Scientist: The target is a DUF4157 domain-containing protein from the Parcubacteria group. Its sequence is: MTGFILNTPYTLTGLIVGILSIPTSIGFRKKPYAIVMKIRSFWWAFGYMKNARAMTVGHVVLLSPKIEDRDLEHELVHVQQYERAPLIHPILYYVELMRKGYRNNKYEDEAYRIAGNIYKGK

The starting minibinder is: QDLSERDFRRALAILADARRAVAEYEKRNAPGSGRSSSAMMRDRRELIARIAQAAGVLNEIADRATGGERADRIRREVRRYRRIAIEI

This is the structural model for those sequences.
């Protein structure tokens, strides 16, 4: 509960991004606390995010129509990471990304190992 | 072609170990246990890592089969334990 509340700025950002991505459904869940939005498109995305199937911002999980098996579970691990390090997780994630790249990022490695989904680099 | 008896028995042993690890975690971190917040978070991280490793090995075992009830059961158990790791 406390981590969910502390991550409010990121969660609000996630809601805004979800609304801009043309939502088709919104759901809530516990364990972890998450707002799961099915959206039509990441039409605004560019760079490595252009082909994203799903995305987590704070406690918001955005699912595009391109999602594959266990992609939701992968994103829920990212929500769990936000809960474990409230407010600071995006900073830690960014540092890992810059130092080790996406593939060797320990947060992405954890998510793949737990969810068991396959991320095909594009 | 389903799993051999040997592969299936190995998979069941790994699942039994995972079950015990979850049970130990739940007992140690039960409401009213007095377990500190930092110790609980360490235990949680360790359990998650243990489940992730077990799930990987179990899927490698199940992938030796092209189908069958034994392999399907192992894959269902893997999905269940992955859900536990996400929810704790």
């Amino acid at each position: 509960m406390t981590g969910f509340i502390l991550n409010t700025p990121y969660t609000l950002t996630g809601l805004i991004v979800g609304i801009l991505s043309i939502p088709t459904s919104i759901g809530f869940r516990k364990k972890p606390y998450a707002i799961v939005m099915k959206i039509r498109s990441f039409w605004w995305a560019f760079g490595y995010m252009k082909n994203a199937r799903a995305m987590t911002v704070g406690h918001v999980v955005l699912l595009s129509p391109k999602i594959e098996d266990r992609d939701l579970e992968h994103e829920l691990v990212h929500v769990q990471q936000y809960e474990r390090a409230p407010l600071i997780h995006p900073i830690l994630y960014y540092v890992e990304l810059m130092r080790k790249g996406y593939r060797n990022n320990k947060y992405e490695d954890e998510a793949y190992r737990i969810a068991g989904n396959i991320y095909k680099g594009k | 072609q389903d799993l051999s008896e040997r592969d299936f028995r190995r998979a069941l042993a790994i699942l039994a170990d995972a079950r015990r690890a979850v049970a130990e975690y739940e007992k140690r971190n039960a409401p009213g246990s007095g377990r500190s917040s930092s110790a609980m978070m360490r235990d949680r991280r360790e359990l998650i890592a243990r489940i992730a490793q077990a799930a990987g090995v179990l899927n490698e075992i199940a992938d030796r089969a092209t189908g069958g009830e034994r392999a399907d059961r192992i894959r269902r158990e893997v999905r269940r334990y992955r859900r536990i790791a996400i929810e704790i």

Where does it sit on the target?

Colleague: Its second and third helices face a mostly helical site. There the target presents hydrophobic Leu76, Val77 and Ile114 among polar and charged residues, including Arg70, Glu73, Gln80, Arg84 and Arg113. All structures and binding effects here are computed, and would take experiments to confirm.

Scientist: The first candidate is p.Ala52Leu + p.Ile86Thr. What do those binder residues touch?

Colleague: Ala52, on helix 2, rests against target Arg113 and Ile114. Ile86, on helix 3, contacts target Glu73, Leu76 and Ile114, and its backbone hydrogen-bonds to Gln80. The pair is predicted to impair binding severely, leaving no reliable pose. Leucine may crowd the interface while threonine supplies less hydrophobic surface, but their effects cannot be separated.

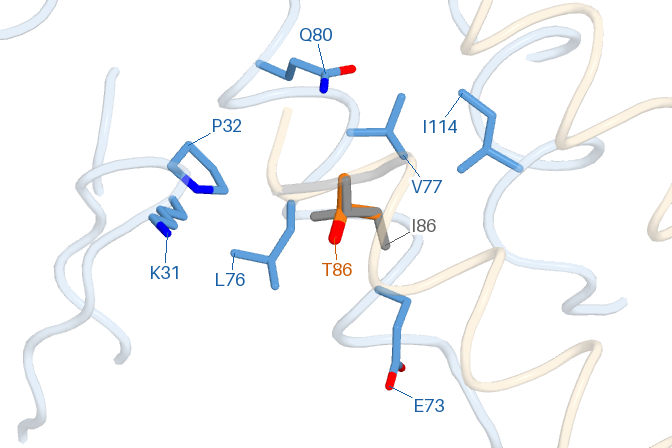
The p.Ile86Thr swap is overlaid on the starting pose near target Glu73, Leu76, Gln80 and Ile114, with the old side chain gray, the new one orange and target residues blue. Dashes in these pictures mark polar contacts in a single prediction; only those that persist from model to model count as bonds in the text.

Scientist: What about p.Arg82Tyr?

Colleague: Arg82, on binder helix 3, lies against target Ile114 and Ala115 and hydrogen-bonds to the Ile114 backbone, close to the target's similarly charged Arg70. Tyrosine is predicted to impair binding greatly. No dependable placement emerges, suggesting that arginine's reach and hydrogen bonding outweigh any repulsion.

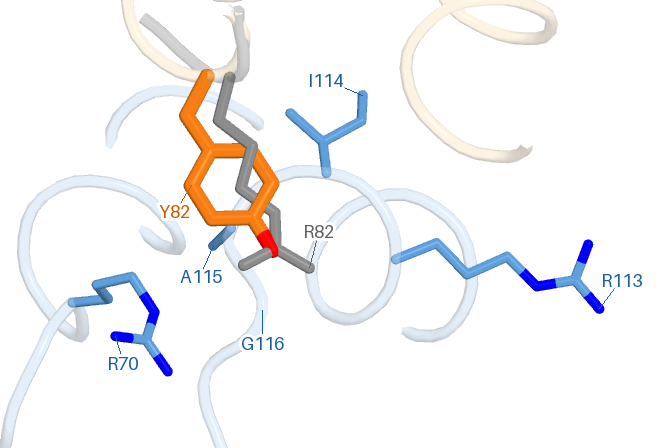
The p.Arg82Tyr swap is overlaid on the starting pose near target Arg70, Ile114 and Ala115.

Scientist: How does p.Ile51Leu + p.Ile88Leu fare?

Colleague: Neither Ile51, on binder helix 2, nor Ile88, at the binder's tip, keeps steady contact with the target. These swaps are predicted to improve binding, and both enter the current lead. Leu51 still makes no lasting contact and Leu88 only grazes target Gln80, so the contacts do not explain the gain.

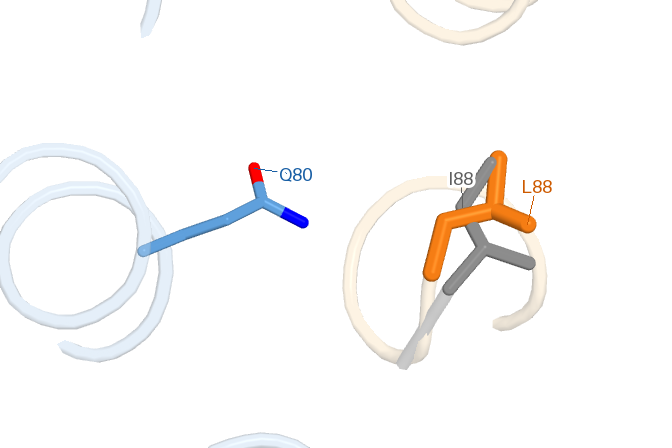
The p.Ile88Leu swap is shown with target Gln80.

Scientist: And p.Arg45Gln + p.Ile86His?

Colleague: Arg45, on binder helix 2, leans against target Arg84 despite their like charges, while Ile86 meets target Glu73, Leu76 and Ile114. Together the swaps are predicted to impair binding sharply, and the pose becomes uncertain. Histidine's polar ring may suit that largely hydrophobic patch poorly, though either swap could be responsible.

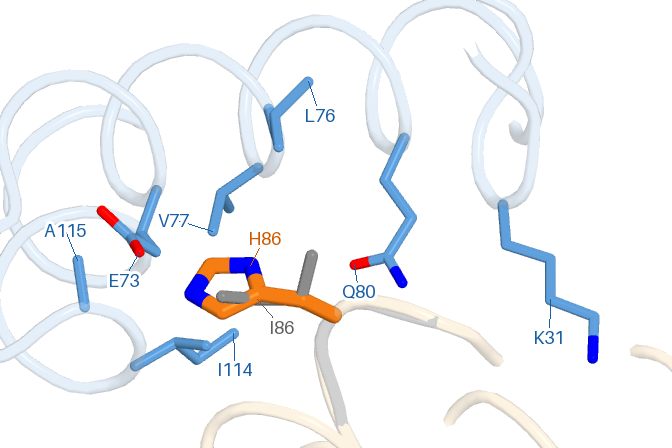
The p.Ile86His swap is overlaid on the lead's pose near target Glu73, Leu76, Val77 and Ile114.

Scientist: What does p.Arg45Asp do?

Colleague: It reverses the charge of the arginine beside target Arg84. This is predicted to impair binding greatly, with no trustworthy pose. Opposite charges should attract, so the lead's contacts offer no clear explanation.

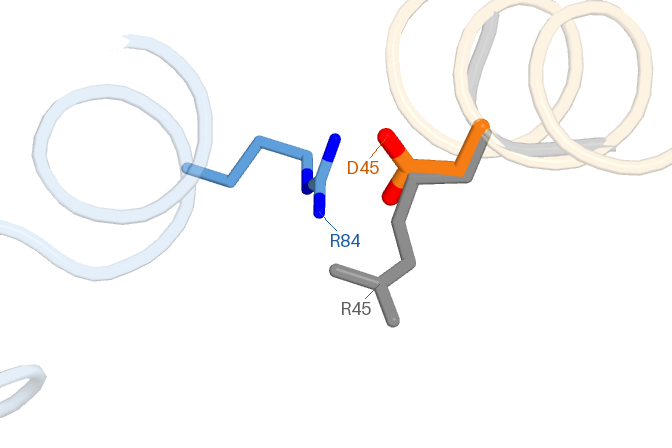
The p.Arg45Asp swap is overlaid on the lead's pose beside target Arg84.

Scientist: How about p.Arg45Tyr + p.Glu87Trp?

Colleague: Binder Arg45 touches target Arg84, and Glu87, on binder helix 3, touches target Lys31. The aromatic pair is predicted to impair binding severely. The binder has no convincing placement; perhaps one or both large rings fit badly beside these charged residues.

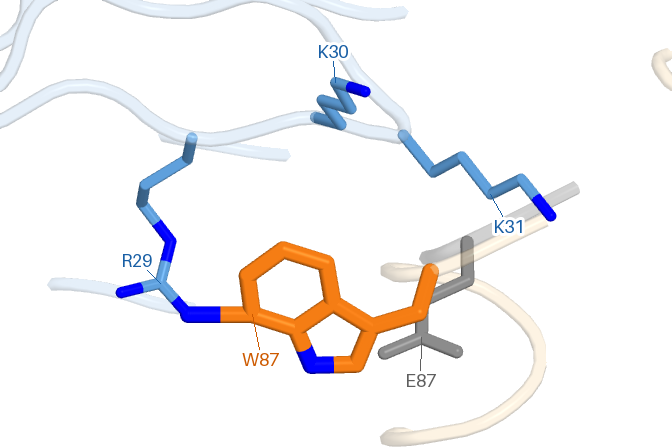
The p.Glu87Trp swap is shown with target Arg29, Lys30 and Lys31.

Scientist: What happens with p.Arg82Asp + p.Ile86Asn?

Colleague: Both original residues press against target Ile114, and Arg82 also bonds to its backbone. Replacing them is predicted to impair binding heavily, leaving the pose unresolved. Aspartate's side chain cannot donate that hydrogen bond and asparagine is a poor hydrophobic partner, so both are plausible causes.

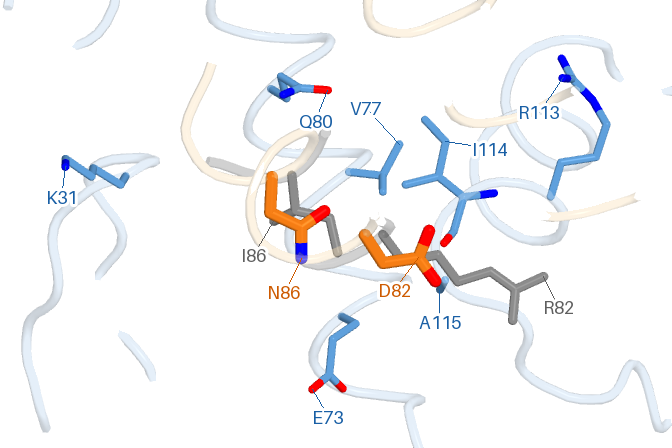
The p.Arg82Asp + p.Ile86Asn swaps are overlaid on the lead's pose near target Glu73, Val77, Ile114 and Ala115.

Scientist: And p.Ile86Lys?

Colleague: This changes only the isoleucine lying against target Glu73, Leu76 and Ile114. Lysine is predicted to impair binding greatly, and no reliable complex results. Even with the target's acidic Glu73 nearby, the spot seems to need a branched hydrophobic side chain more than a positive charge.

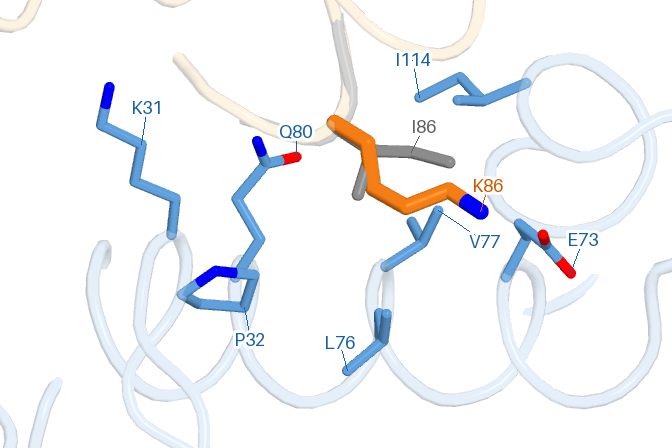
The p.Ile86Lys swap is overlaid on the lead's pose near target Glu73, Leu76, Val77 and Ile114.

Scientist: What about p.Arg45Asp + p.Gln53Asp?

Colleague: Binder Arg45 sits against target Arg84, while Gln53, also on helix 2, has no steady target contact. The combination is predicted to improve binding greatly, and both swaps join the current lead. Asp45 forms a salt bridge with target Arg84, and Asp53 brushes target Arg113. Elsewhere, binder Ile48 now meets target Arg84, binder Asn59 hydrogen-bonds to the target's Arg113 backbone, and binder Arg82 reaches target Glu73.

Scientist: How does that square with p.Arg45Asp alone?

Colleague: Adding Asp53 makes the difference when Asp45 is present, although its light contact hardly explains so large an effect. A more acidic helix may settle better against the target's arginines. Whether Asp53 would help alone is unknown.

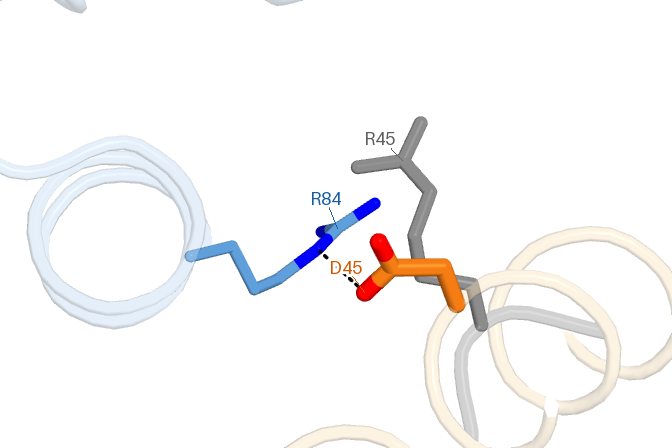
The p.Arg45Asp swap is shown with target Arg84.

Scientist: How does p.Arg82Glu + p.Ala85Leu fare?

Colleague: Binder Arg82 now contacts target Arg70, Glu73, Ile114 and Ala115, bonding to the backbone at Ile114 and Ala115. Ala85, on the same binder helix, touches target Ile114, and its backbone bonds to Gln80. This candidate is predicted to impair binding severely, with no credible pose. Glutamate would forfeit arginine's hydrogen bonds and leucine may be too bulky, but neither is isolated here.

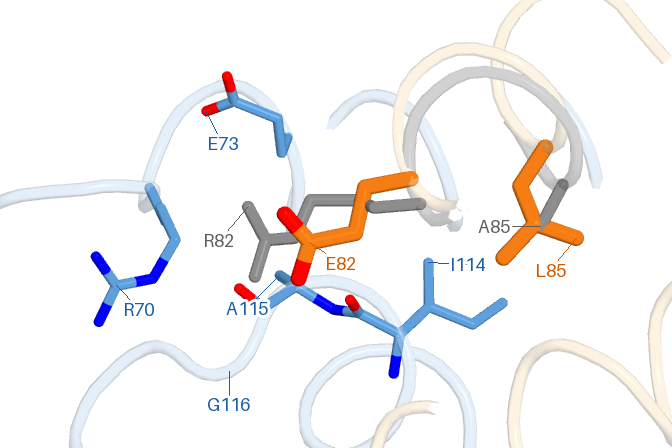
The p.Arg82Glu + p.Ala85Leu swaps are overlaid on the lead's pose near target Arg70, Glu73, Ile114 and Ala115.

Scientist: What does p.Ala52Val do?

Colleague: The methyl group of binder Ala52 rests on target Ile114. Valine is predicted to impair binding sharply, and the placement becomes unreliable. There is probably little spare room here, and valine's branching near the backbone also suits helices less well.

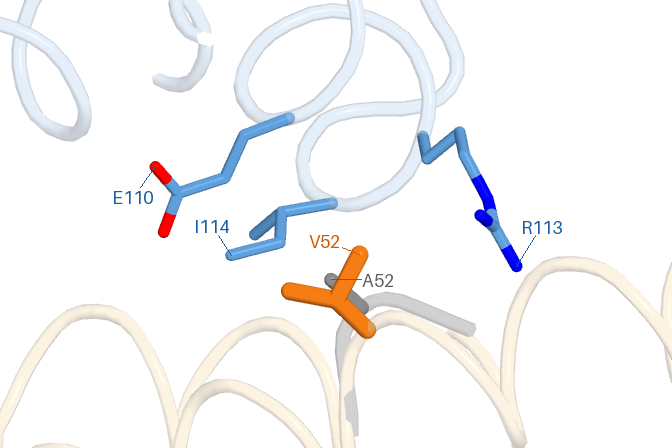
The p.Ala52Val swap is shown with target Glu110, Arg113 and Ile114.

Scientist: And p.Ala55Leu?

Colleague: Ala55, on binder helix 2, only skims target Arg113 and Ile114. Leucine is predicted to improve binding and is carried into the current lead. It packs against target Ile114, while binder Asn59 gains contact with target Gly116. The longer side chain probably fills a gap that alanine leaves open.

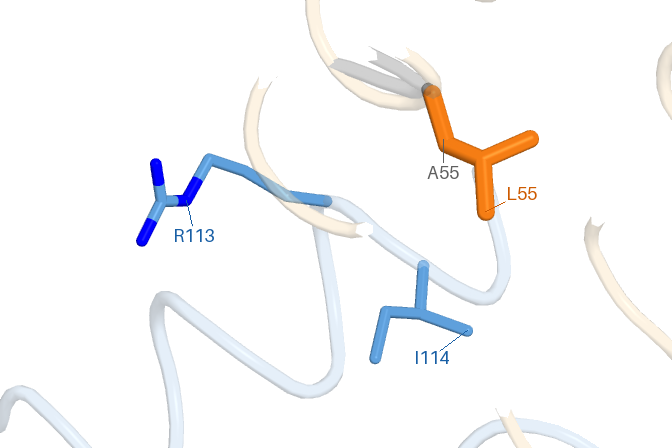
The p.Ala55Leu swap is shown with target Arg113 and Ile114.

Scientist: What happens with p.Arg44Met + p.Ile86Thr?

Colleague: Arg44, on binder helix 2, forms a salt bridge with target Glu83 in the starting design, but in the current lead merely grazes target Arg84. Binder Ile86 now contacts target Glu73, Val77 and Ile114. The pair is predicted to impair binding. Met44 still grazes Arg84, and Thr86 keeps the backbone bond to target Gln80 but loses isoleucine's packing. That loss is the likelier cause, though methionine may contribute.

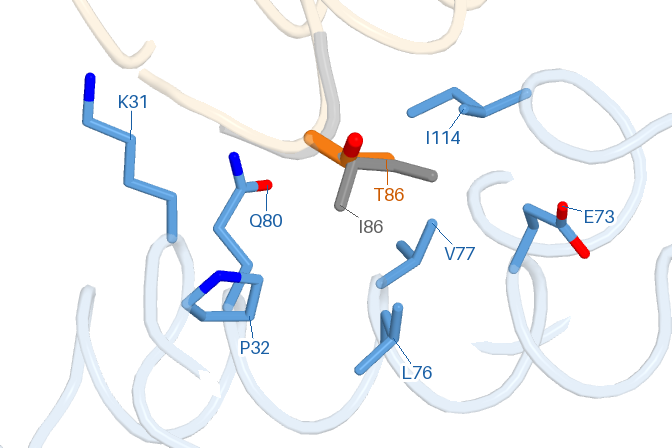
The p.Ile86Thr swap is shown with target Glu73, Val77, Gln80 and Ile114.

Scientist: How about p.Ala52Ile + p.Ala85Gly?

Colleague: Both binder alanines touch target Ile114, and the backbone of Ala85 bonds to target Gln80. Changing them is predicted to impair binding greatly, with no well-defined pose. Isoleucine may crowd position 52, as valine seems to, while glycine removes a contacting methyl group and may loosen the helix.

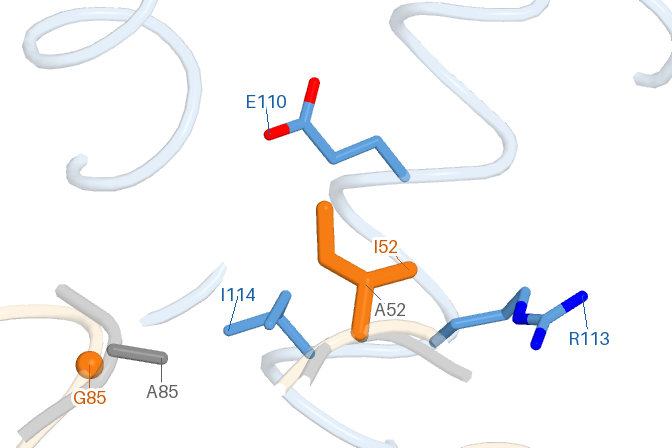
The p.Ala52Ile + p.Ala85Gly swaps are shown with target Glu110, Arg113 and Ile114.

Scientist: What about p.Asp45Ser + p.Ala85Tyr?

Colleague: Binder Asp45 holds the salt bridge to target Arg84, and binder Ala85 meets target Ile114 and Gln80. These swaps are predicted to impair binding severely. Ser45 has no steady contact. Tyr85 keeps the backbone bond to target Gln80, lies against Val77 and Ile114, and hydrogen-bonds to Glu110. However, binder Ala52 loses target Ile114, binder Gly56 loses its backbone bond to target Arg113, and binder Asn59 loses target Gly116. The missing bridge, the large ring or both may shift helix 2 away.

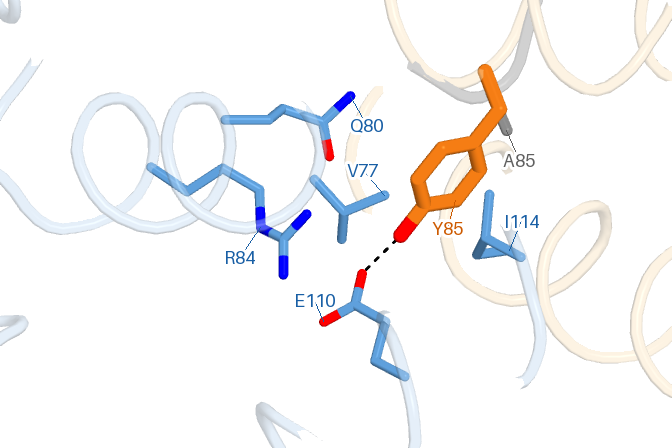
The p.Ala85Tyr swap is shown with target Val77, Gln80, Glu110 and Ile114.

Scientist: And p.Gly56Asp?

Colleague: Gly56, on binder helix 2, makes a backbone-to-backbone hydrogen bond with target Arg113. Aspartate is predicted to leave binding essentially unchanged, so the current lead stands. Asp56 keeps that bond and adds packing and a salt bridge with the same arginine. The cost of stripping water from those charges may offset the gain.

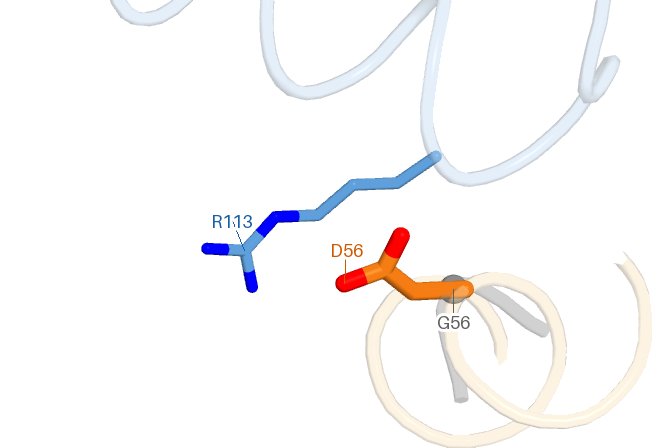
The p.Gly56Asp swap is shown with target Arg113.

Scientist: Which design comes out best overall?

Colleague: The one carrying p.Arg45Asp + p.Ile51Leu + p.Gln53Asp + p.Ala55Leu + p.Ile88Leu. That set is predicted to improve binding greatly over the start, with a confidently modelled interface. Its sequence is: QDLSERDFRRALAILADARRAVAEYEKRNAPGSGRSSSAMMRDRDELIARLADALGVLNEIADRATGGERADRIRREVRRYRRIAIEL

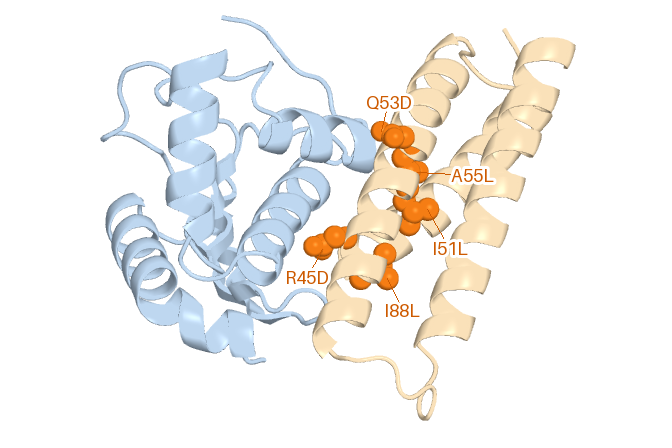
The whole final complex shows the target in pale blue and the binder in pale orange, with side chains that differ from the start as orange spheres.

Scientist: So what does this target want from a binder?

Colleague: The predictions favor surrounding target Ile114 with hydrophobic side chains of fitting size: alanine at binder positions 52 and 85, leucine at 55 and isoleucine at 86. They also favor hydrogen bonds to the target's backbone, from binder Arg82 to Ile114 and Ala115, and from binder Gly56 and Asn59 to Arg113. The binder's own backbone at 85 and 86 engages target Gln80.

On helix 2, they favor Asp45 and Asp53 together, which in the final model form salt bridges with target Arg84 and Arg113, respectively. Binder Ile48 and Glu87 add packing against target Arg84 and Lys31, while aspartate at binder position 56 brings no expected benefit.

They argue against enlarging binder Ala52, replacing Arg82, putting polar or charged residues at 86, or introducing Asp45 without Asp53. Changing binder Ala85 also looks risky, although that evidence comes only from paired swaps.